# Nanobody Design Against a Ferredoxin-Domain Protein: A Worked Example

The target is a bacterial 4Fe-4S ferredoxin iron-sulfur binding domain protein, and the binder is a nanobody; residues are numbered sequentially along each chain.

Target sequence: MNKKYAMAYIVDRCVDCKACMVACKAEWEVPADHFRTHIDTGISPDRSVNMRMHFLPNQCNHCDDAPCVTVCPTKASHKREDGVVYVTRSRCVGCKYCIVSCPYDARFFNHDLGVAEKCTFCLPRITEGLEPACVTTCPGNVRVFGDLNDQDSEISLLLKDAAEKHYKVWKLREDIGTRPNIYYIQK

Starting nanobody: QVQLQESGGGSVQPGGSLTLSCAASGYTSSTYMMGWFRQAPGKENEGVAAILVSPDRITYADSVKGRFTISRDNAKDTVYLRMNSLKPEDTAIYYCASLPPTRPPPRFALYWGQGTQVTVSS

Predicted complex (target, then binder):
Amino acid sequence: MNKKYAMAYIVDRCVDCKACMVACKAEWEVPADHFRTHIDTGISPDRSVNMRMHFLPNQCNHCDDAPCVTVCPTKASHKREDGVVYVTRSRCVGCKYCIVSCPYDARFFNHDLGVAEKCTFCLPRITEGLEPACVTTCPGNVRVFGDLNDQDSEISLLLKDAAEKHYKVWKLREDIGTRPNIYYIQK
Amino acid sequence: QVQLQESGGGSVQPGGSLTLSCAASGYTSSTYMMGWFRQAPGKENEGVAAILVSPDRITYADSVKGRFTISRDNAKDTVYLRMNSLKPEDTAIYYCASLPPTRPPPRFALYWGQGTQVTVSS
Repeated sequence: MNKKYAMAYIVDRCVDCKACMVACKAEWEVPADHFRTHIDTGISPDRSVNMRMHFLPNQCNHCDDAPCVTVCPTKASHKREDGVVYVTRSRCVGCKYCIVSCPYDARFFNHDLGVAEKCTFCLPRITEGLEPACVTTCPGNVRVFGDLNDQDSEISLLLKDAAEKHYKVWKLREDIGTRPNIYYIQK
Repeated sequence: QVQLQESGGGSVQPGGSLTLSCAASGYTSSTYMMGWFRQAPGKENEGVAAILVSPDRITYADSVKGRFTISRDNAKDTVYLRMNSLKPEDTAIYYCASLPPTRPPPRFALYWGQGTQVTVSS
């Protein structure tokens, strides 16, 4: 009950192969026109990065102060004690409040099911001790998933090492106040 | 105290147009989101359109894309919903909503207006 799940992206390793997107869609039967995770393209002005395009994976940020939870009239959208922001489908009435309120565009409406849908950190997999599908399929080991409250977890050790080596570590739009839990690391 | 006042509702024939407005007051800081939600008789509320000030994103429900346009006048703290090509299915009470940051946590609070009626009938 003391878990705090998070994800880190070692962005230098991403080459836009899209295996993560395909694995996620196959695992969860994500509708053809929607994605729970995808890769955005950015350009770094940092001269030390060879002026190459940067590929930025993204997903729901599983925010600690989530607008999508605040607006949900039925509490179908809620923050679990393990840090996963989750949609209990049986309580979702399809109002789409959460979709319009997310600053990361991380939710969509699944017309077949009549509910809002998003990344769940692959909750059924992680409760069985597996990693998220997007993590296991990534050939570059870009995605590191784990429990931030476990000091020996791979994600905890990675973040500690990044801090000690003064790598750039950031989260998307921390200024908004959502308190996101997806970490981006650039060596 | 945050207050939201909708106006511009009314009756039109199918294919007609209306523009709704929502004037906001009582903020101590900029709101994160202003948006429009609607409730038809006997149906659940649904989100229609929203403007997110940070990160400056506009969203629409699929059912209104291409027909409705949301815009904001930051100088007047007013958000508008221009509704074109109106259909009987658009008949509803339209509510303005705002999601300003709060202090202390939780970081967001949800405020609603009183609603304005839109009726589309022949």

All structures and outcomes here are computed: the rankings reflect how good each interface looks to a predictor, and no experiment stands behind them.

## Pro55Ser and Phe108Val

What happens when two nonpolar binder residues are trimmed together? Pro55, in CDR2, lies at the edge of the interface, only lightly touching target Pro103, Arg173 and Ile176. Phe108, in CDR3, rests its ring against target Pro67 and Gly177. The variant makes the first polar and the second much smaller.

Result: the variant comes out far behind in the prediction, so the starting design remains the running best. No dependable binding arrangement emerges, which leaves no new contacts to read. A likely reason is lost nonpolar surface, though the pair cannot be separated.

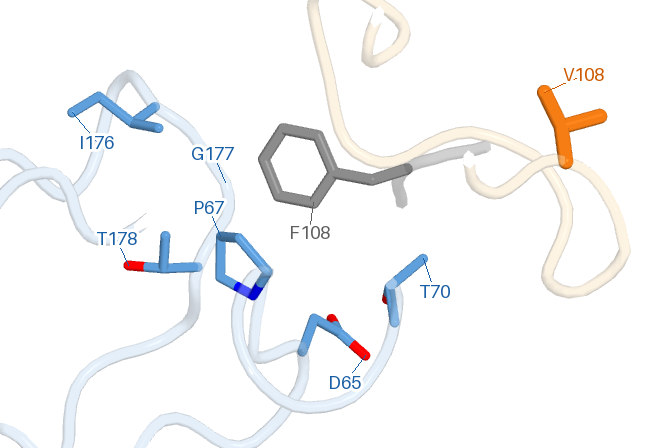
Phe108Val, with the variant laid onto the earlier design's pose: old side chain gray, new one orange, and target residues, including Pro67 and Gly177, blue. Here and below, any dashes link polar atoms that lie close in one sampled model; only those that persist from model to model count as bonds in the text.

## Arg57Lys and Leu99Ile

Can two conservative swaps be made at once? Arg57, in CDR2, forms a salt bridge, a pairing of opposite charges, with target Asp105. Leu99, in CDR3, sits against target Pro67, Thr70 and Val71. Lysine keeps the positive charge, and isoleucine keeps the greasy character in a different shape.

Result: this variant is inferior by the score, and the running best stands. The predictor does not settle on a trustworthy pose. Since charge and polarity are both preserved, simple chemistry does not explain the drop, and neither mutation can be singled out.

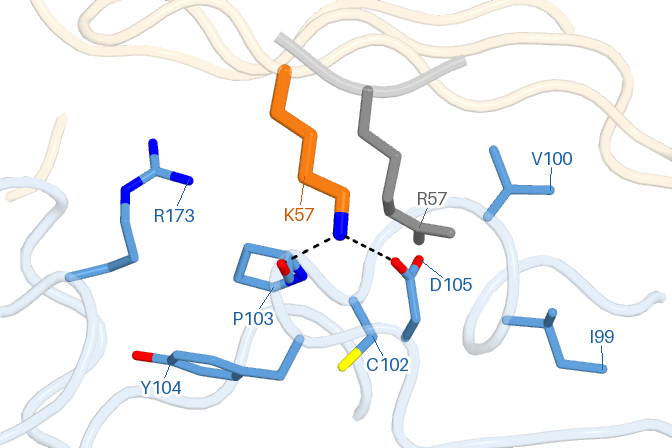
Arg57Lys, with target residues including Asp105, Pro103 and Cys102.

## Leu52Glu and Arg107Gln

How does the interface respond when one charge is added and another removed? Leu52, in CDR2, makes nonpolar contact with target Pro103. Arg107, in CDR3, pairs with target Asp65 and also touches Gly177, but its positive charge lies close to that of target Arg179. The variant puts a negative charge at 52 and a neutral, polar side chain at 107.

Result: it falls far behind in the prediction and is not carried forward. The modelled complex is too uncertain to show replacement contacts. Glutamate is probably a poor substitute for a greasy residue facing a proline, but the loss of the Asp65 salt bridge may matter as well.

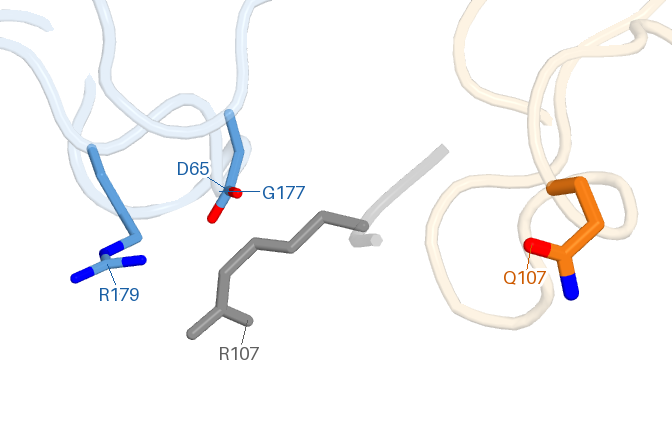
Arg107Gln laid onto the earlier design's pose, with target Asp65, Gly177 and Arg179.

## Phe108Leu

Does position 108 need an aromatic ring, or just something greasy? In the running best, Phe108 lies against target Pro67 and Gly177. Leucine is also nonpolar, but it is smaller and has no ring.

Result: the variant comes out behind, and phenylalanine stays. Its binding pose cannot be read with confidence. Because this mutation stands alone, the drop belongs to it; the flat, broad ring probably covers this patch better than leucine does.

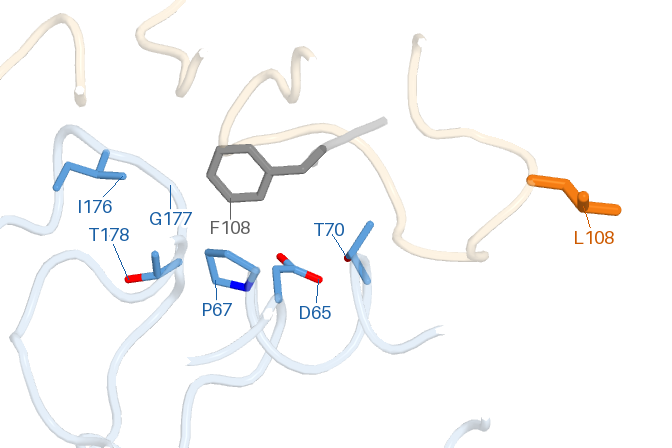
Phe108Leu laid onto the earlier design's pose, with target residues including Pro67, Thr70 and Gly177.

## Arg107Asn

What if the arginine at 107 gives way to a short, neutral, polar residue? Arg107 still has its salt bridge with target Asp65, its contact with Gly177 and its uneasy proximity to Arg179. Asparagine gives up the charge but can still hydrogen-bond.

Result: this variant is superior by the score and becomes the running best. Asn107 stays against target Asp65, and its side chain gains a hydrogen bond to the backbone of Gly177. Losing the like charge near Arg179 may help, with the new hydrogen bond making up for the lost salt bridge.

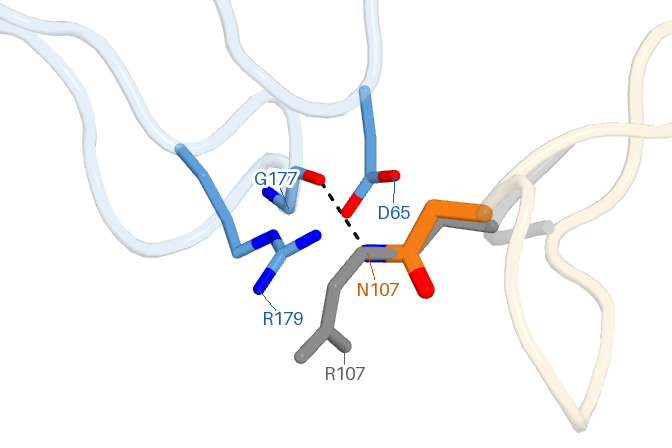
Arg107Asn, with target Asp65, Gly177 and Arg179.

## Tyr32Lys and Pro55Ser

Can CDR1 trade an aromatic residue for a charged one while Pro55 becomes serine? Tyr32 touches target Pro67, Pro103 and Ile176, and its side chain hydrogen-bonds to the backbone of Ser101. Pro55 now rests on target Pro103 and Ile176.

Result: the variant lands far behind in the prediction, and the running best is unchanged. No reliable pose is available for comparison. Lysine cannot offer the tyrosine's aromatic surface to this largely nonpolar patch, a plausible cause, although Pro55Ser may share the blame.

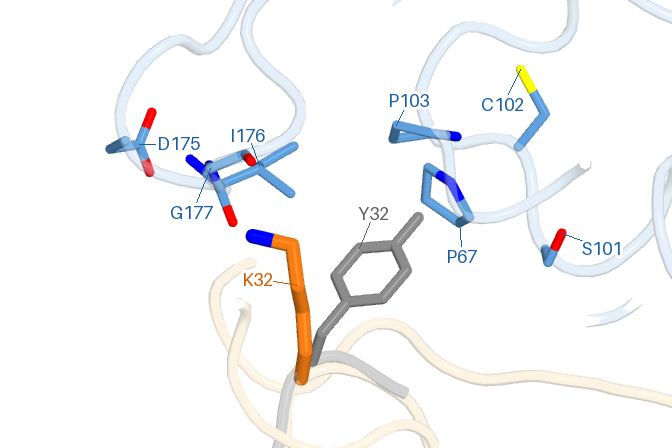
Tyr32Lys laid onto the earlier design's pose, with target residues including Pro67, Ser101, Pro103 and Ile176.

## Pro55Gln, Phe108Tyr and Leu110Phe

Would keeping a ring at 108, adding one at 110 and placing a polar side chain at 55 suit the target? Pro55 contacts target Pro103 and Ile176. Phe108 now reaches target Asp65, Pro67, Thr70, Gly177 and Thr178. Leu110, also in CDR3, sits on target Val71.

Result: far inferior by the score, this variant is set aside. The prediction gives no firm placement for the new side chains. Added bulk and polarity may disturb a close fit, but three mutations arriving together do not reveal which one matters.

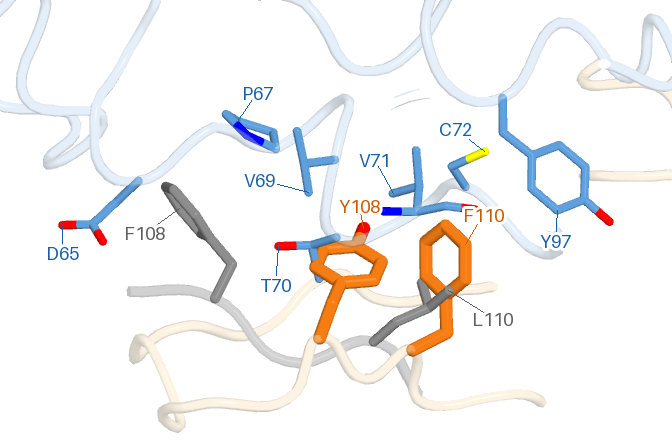
Phe108Tyr and Leu110Phe laid onto the earlier design's pose, with target residues including Pro67, Thr70 and Val71.

## Arg57Phe and Leu99Tyr

Can aromatic residues take over from a charged one and a greasy one? Arg57 holds its salt bridge with target Asp105 and hydrogen-bonds to the backbone of Cys102. Leu99 fills its place against target Pro67, Thr70 and Val71.

Result: the variant comes out far behind, leaving the running best in place. Its interface is not resolved well enough to interpret. Phenylalanine cannot pair with the charge of Asp105, which probably hurts, yet the larger, more polar tyrosine at 99 could contribute too.

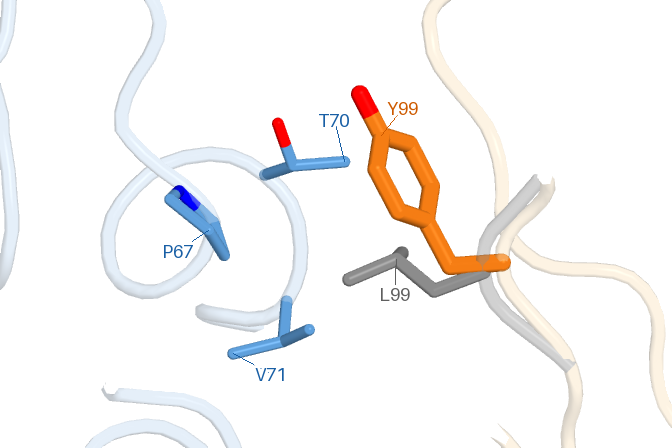
Leu99Tyr laid onto the earlier design's pose, with target Pro67, Thr70 and Val71.

## Pro100Val, Phe108Trp and Leu110Trp

What do two large tryptophans do in CDR3? Pro100 has no steady contact with the target. Phe108 spans target Asp65, Pro67, Thr70, Gly177 and Thr178, while Leu110 touches only Val71.

Result: the variant is inferior by the score, and its mutations are dropped. This time the new contacts can be read. Trp110 gains ground, touching target Val71, Pro73 and Tyr97 and hydrogen-bonding to the backbone of Val71. Trp108, however, keeps only Thr70. The whole pose shifts, and Tyr32 loses its contact with Pro67 and its hydrogen bond to Ser101. The extra bulk probably gains contact in one place at the expense of others.

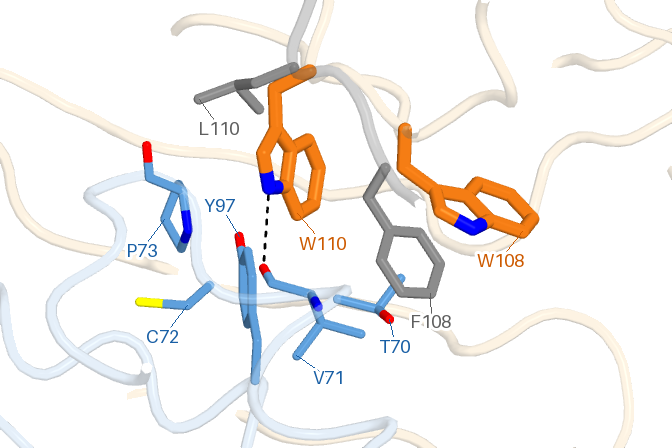
Phe108Trp and Leu110Trp, with the old binder laid onto the new pose and target residues including Thr70, Val71, Pro73 and Tyr97.

## Leu52Tyr, Ser54Met and Leu99Phe

Could larger side chains in CDR2 and CDR3 cover more of the target? Leu52 meets target Pro103. Ser54 lies at the margin, grazing Arg173, Asp175 and Ile176. Leu99 contacts target Pro67, Thr70 and Val71.

Result: it comes out far behind in the prediction, so none of the three is kept. The modelled arrangement is not dependable. Excess bulk is a reasonable suspicion, but the contacts cannot confirm it or assign it to one position.

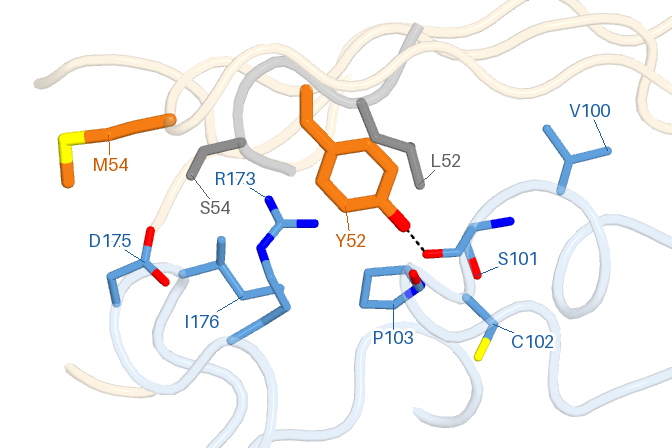
Leu52Tyr and Ser54Met, with target residues including Pro103, Arg173, Asp175 and Ile176.

## Leu99Gln

How much does the greasy character of residue 99 matter? Leu99 still sits against target Pro67, Thr70 and Val71. Glutamine is of broadly similar size but polar.

Result: this single mutation leaves the variant far inferior by the score, and leucine remains. No confident set of contacts replaces the old one. With nothing else changed, the likely cause is a polar side chain where a nonpolar one was in contact with Pro67 and Val71.

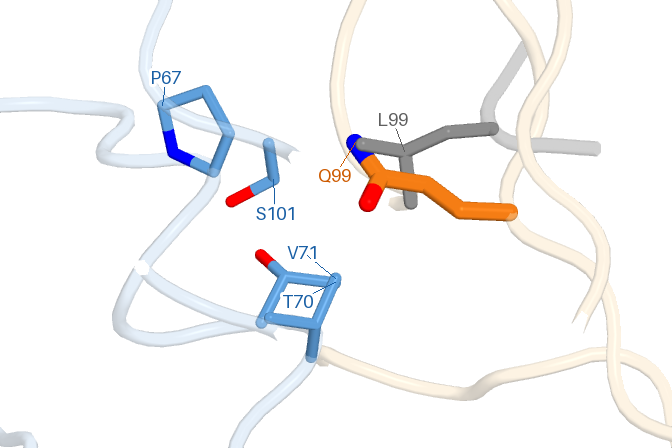
Leu99Gln, with target Pro67, Thr70, Val71 and Ser101.

## Leu52Asp and Pro55Val

Can CDR2 accept a negative charge at 52 if residue 55 stays nonpolar? Leu52 touches target Pro103, and Pro55 touches both Pro103 and Ile176. Valine is greasy like proline but lacks its rigid ring.

Result: the variant falls far behind, and the running best holds. Again the predictor commits to no clear pose. A charged aspartate probably sits badly against Pro103, though the part played by Pro55Val remains open.

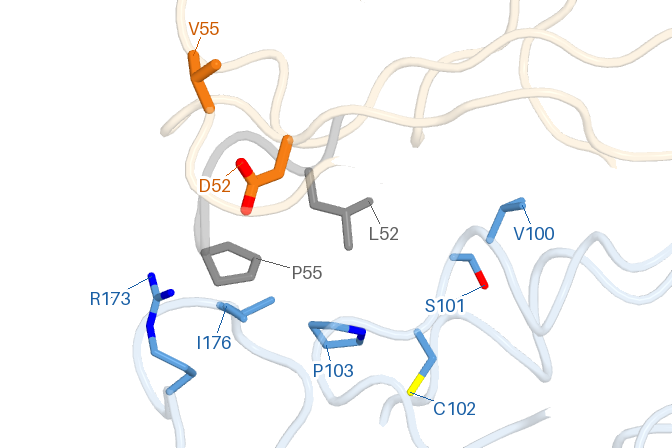
Leu52Asp and Pro55Val laid onto the earlier design's pose, with target residues including Pro103 and Ile176.

## Arg57Met, Asn107His and Phe108Ile

What if three contacting positions change together? Arg57 pairs with target Asp105 and hydrogen-bonds to the backbone of Cys102. Asn107 touches Asp65 and hydrogen-bonds to the backbone of Gly177. Phe108 covers target Asp65, Pro67, Thr70, Gly177 and Thr178.

Result: far behind in the prediction, the variant is not adopted. Its new contacts cannot be established. Methionine removes the charge facing Asp105 and isoleucine removes the ring at 108; either could be costly, and the histidine's effect is hidden among them.

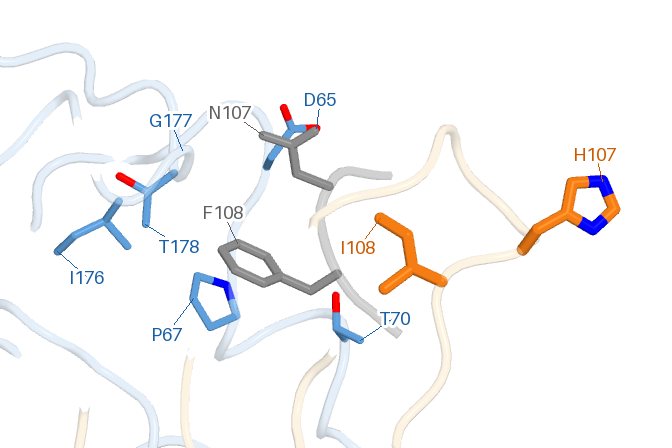
Asn107His and Phe108Ile laid onto the earlier design's pose, with target residues including Asp65, Pro67, Thr70 and Gly177.

## Asp56Lys and Pro101Arg

Can residues that are not yet touching the target be put to use? Neither Asp56, in CDR2, nor Pro101, in CDR3, has a steady contact. The variant gives each position a long, positively charged side chain.

Result: the variant comes out ahead and becomes the running best, carrying both mutations forward. Arg101 now hydrogen-bonds through its side chain to the backbone of target Ile176, while Lys56 still has no steady contact. The new hydrogen bond is the likelier source of the gain, but a contribution from Lys56 cannot be excluded.

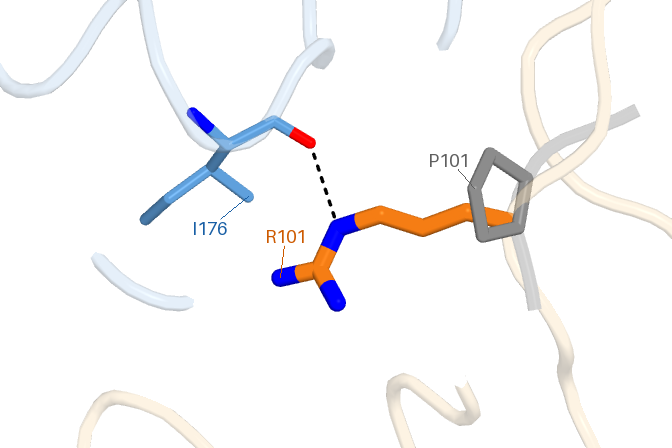
Pro101Arg, with target Ile176.

## Met33Leu, Arg57Lys and Pro100Gln

What follows from a compact greasy residue in CDR1, a lysine at 57 and a polar residue at 100? Met33 contacts target Tyr97, Val100 and Ser101. Arg57 has its salt bridge with Asp105 and its hydrogen bond to the backbone of Cys102. Pro100 has no steady contact.

Result: this variant is far superior by the score and becomes the running best with all three mutations. Leu33 keeps Val100 and Ser101, Lys57 keeps the salt bridge, and Gln100 remains without a steady contact. Elsewhere, binder Phe37 gains target Pro73, while some contacts of Ala50 and Phe108 disappear. This mix of gains and losses does not explain so large an improvement, and no single mutation can claim it.

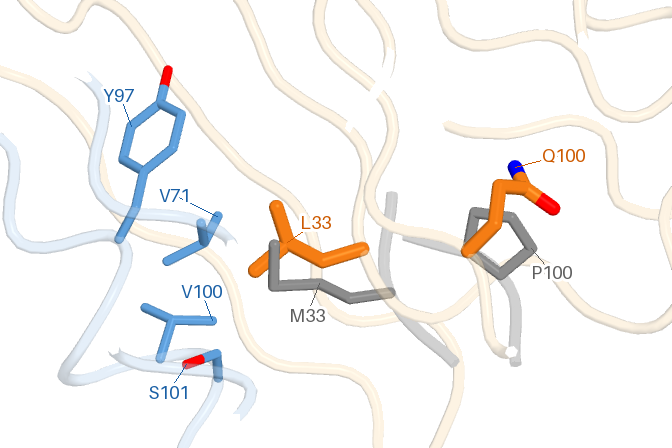
Met33Leu and Pro100Gln, with target Val71, Tyr97, Val100 and Ser101.

## The best design

The last running best is the best design overall, predicted far ahead of the start and with a confident modelled interface. It carries Met33Leu, Asp56Lys, Arg57Lys, Pro100Gln, Pro101Arg and Arg107Asn.

Final nanobody: QVQLQESGGGSVQPGGSLTLSCAASGYTSSTYLMGWFRQAPGKENEGVAAILVSPKKITYADSVKGRFTISRDNAKDTVYLRMNSLKPEDTAIYYCASLQRTRPPPNFALYWGQGTQVTVSS

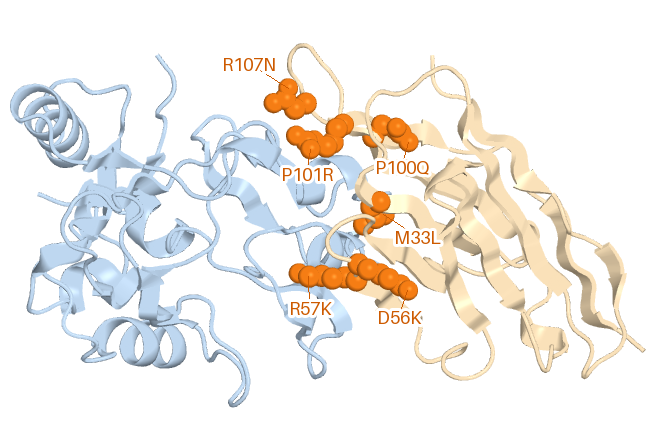
The whole final complex, with the target pale blue, the binder pale orange and the side chains that differ from the start shown as orange spheres.

## What this target wants from a binder

The predictions favor a greasy CDR3 core. Leucine at 99 meets target Pro67, Thr70 and Val71; glutamine alone there is strongly disfavored, and isoleucine, tyrosine and phenylalanine all fall behind in combinations. Phenylalanine at 108 is also worth keeping: leucine alone does worse, and no other replacement succeeds, though those came with companions. Leucine at 110 suits Val71, with larger aromatics tried only in losing combinations.

Around that core, polar groups need specific partners. Asparagine at 107 serves target Asp65 and Gly177 better than arginine does, while glutamine and histidine have no clean test. Arginine at 101 reaches the backbone of Asp175 and Ile176, a promising addition that arrived with Lys56. At 57, a positive charge facing Asp105 looks valuable: lysine appears in the best design, although it also appears in an earlier losing pair, and uncharged replacements lose in company.

In CDR1, tyrosine at 32 combines aromatic surface with a hydrogen bond to Ser101, and leucine at 33 fits beside Val100. Framework residues Phe37 and Trp112 add nonpolar contact but were never varied.

The predictions advise against polar side chains in the greasy core and against bulk added without regard to the overall pose. More tentatively, they caution against acidic residues at 52 and changes to Pro55, since those were tested only in combination.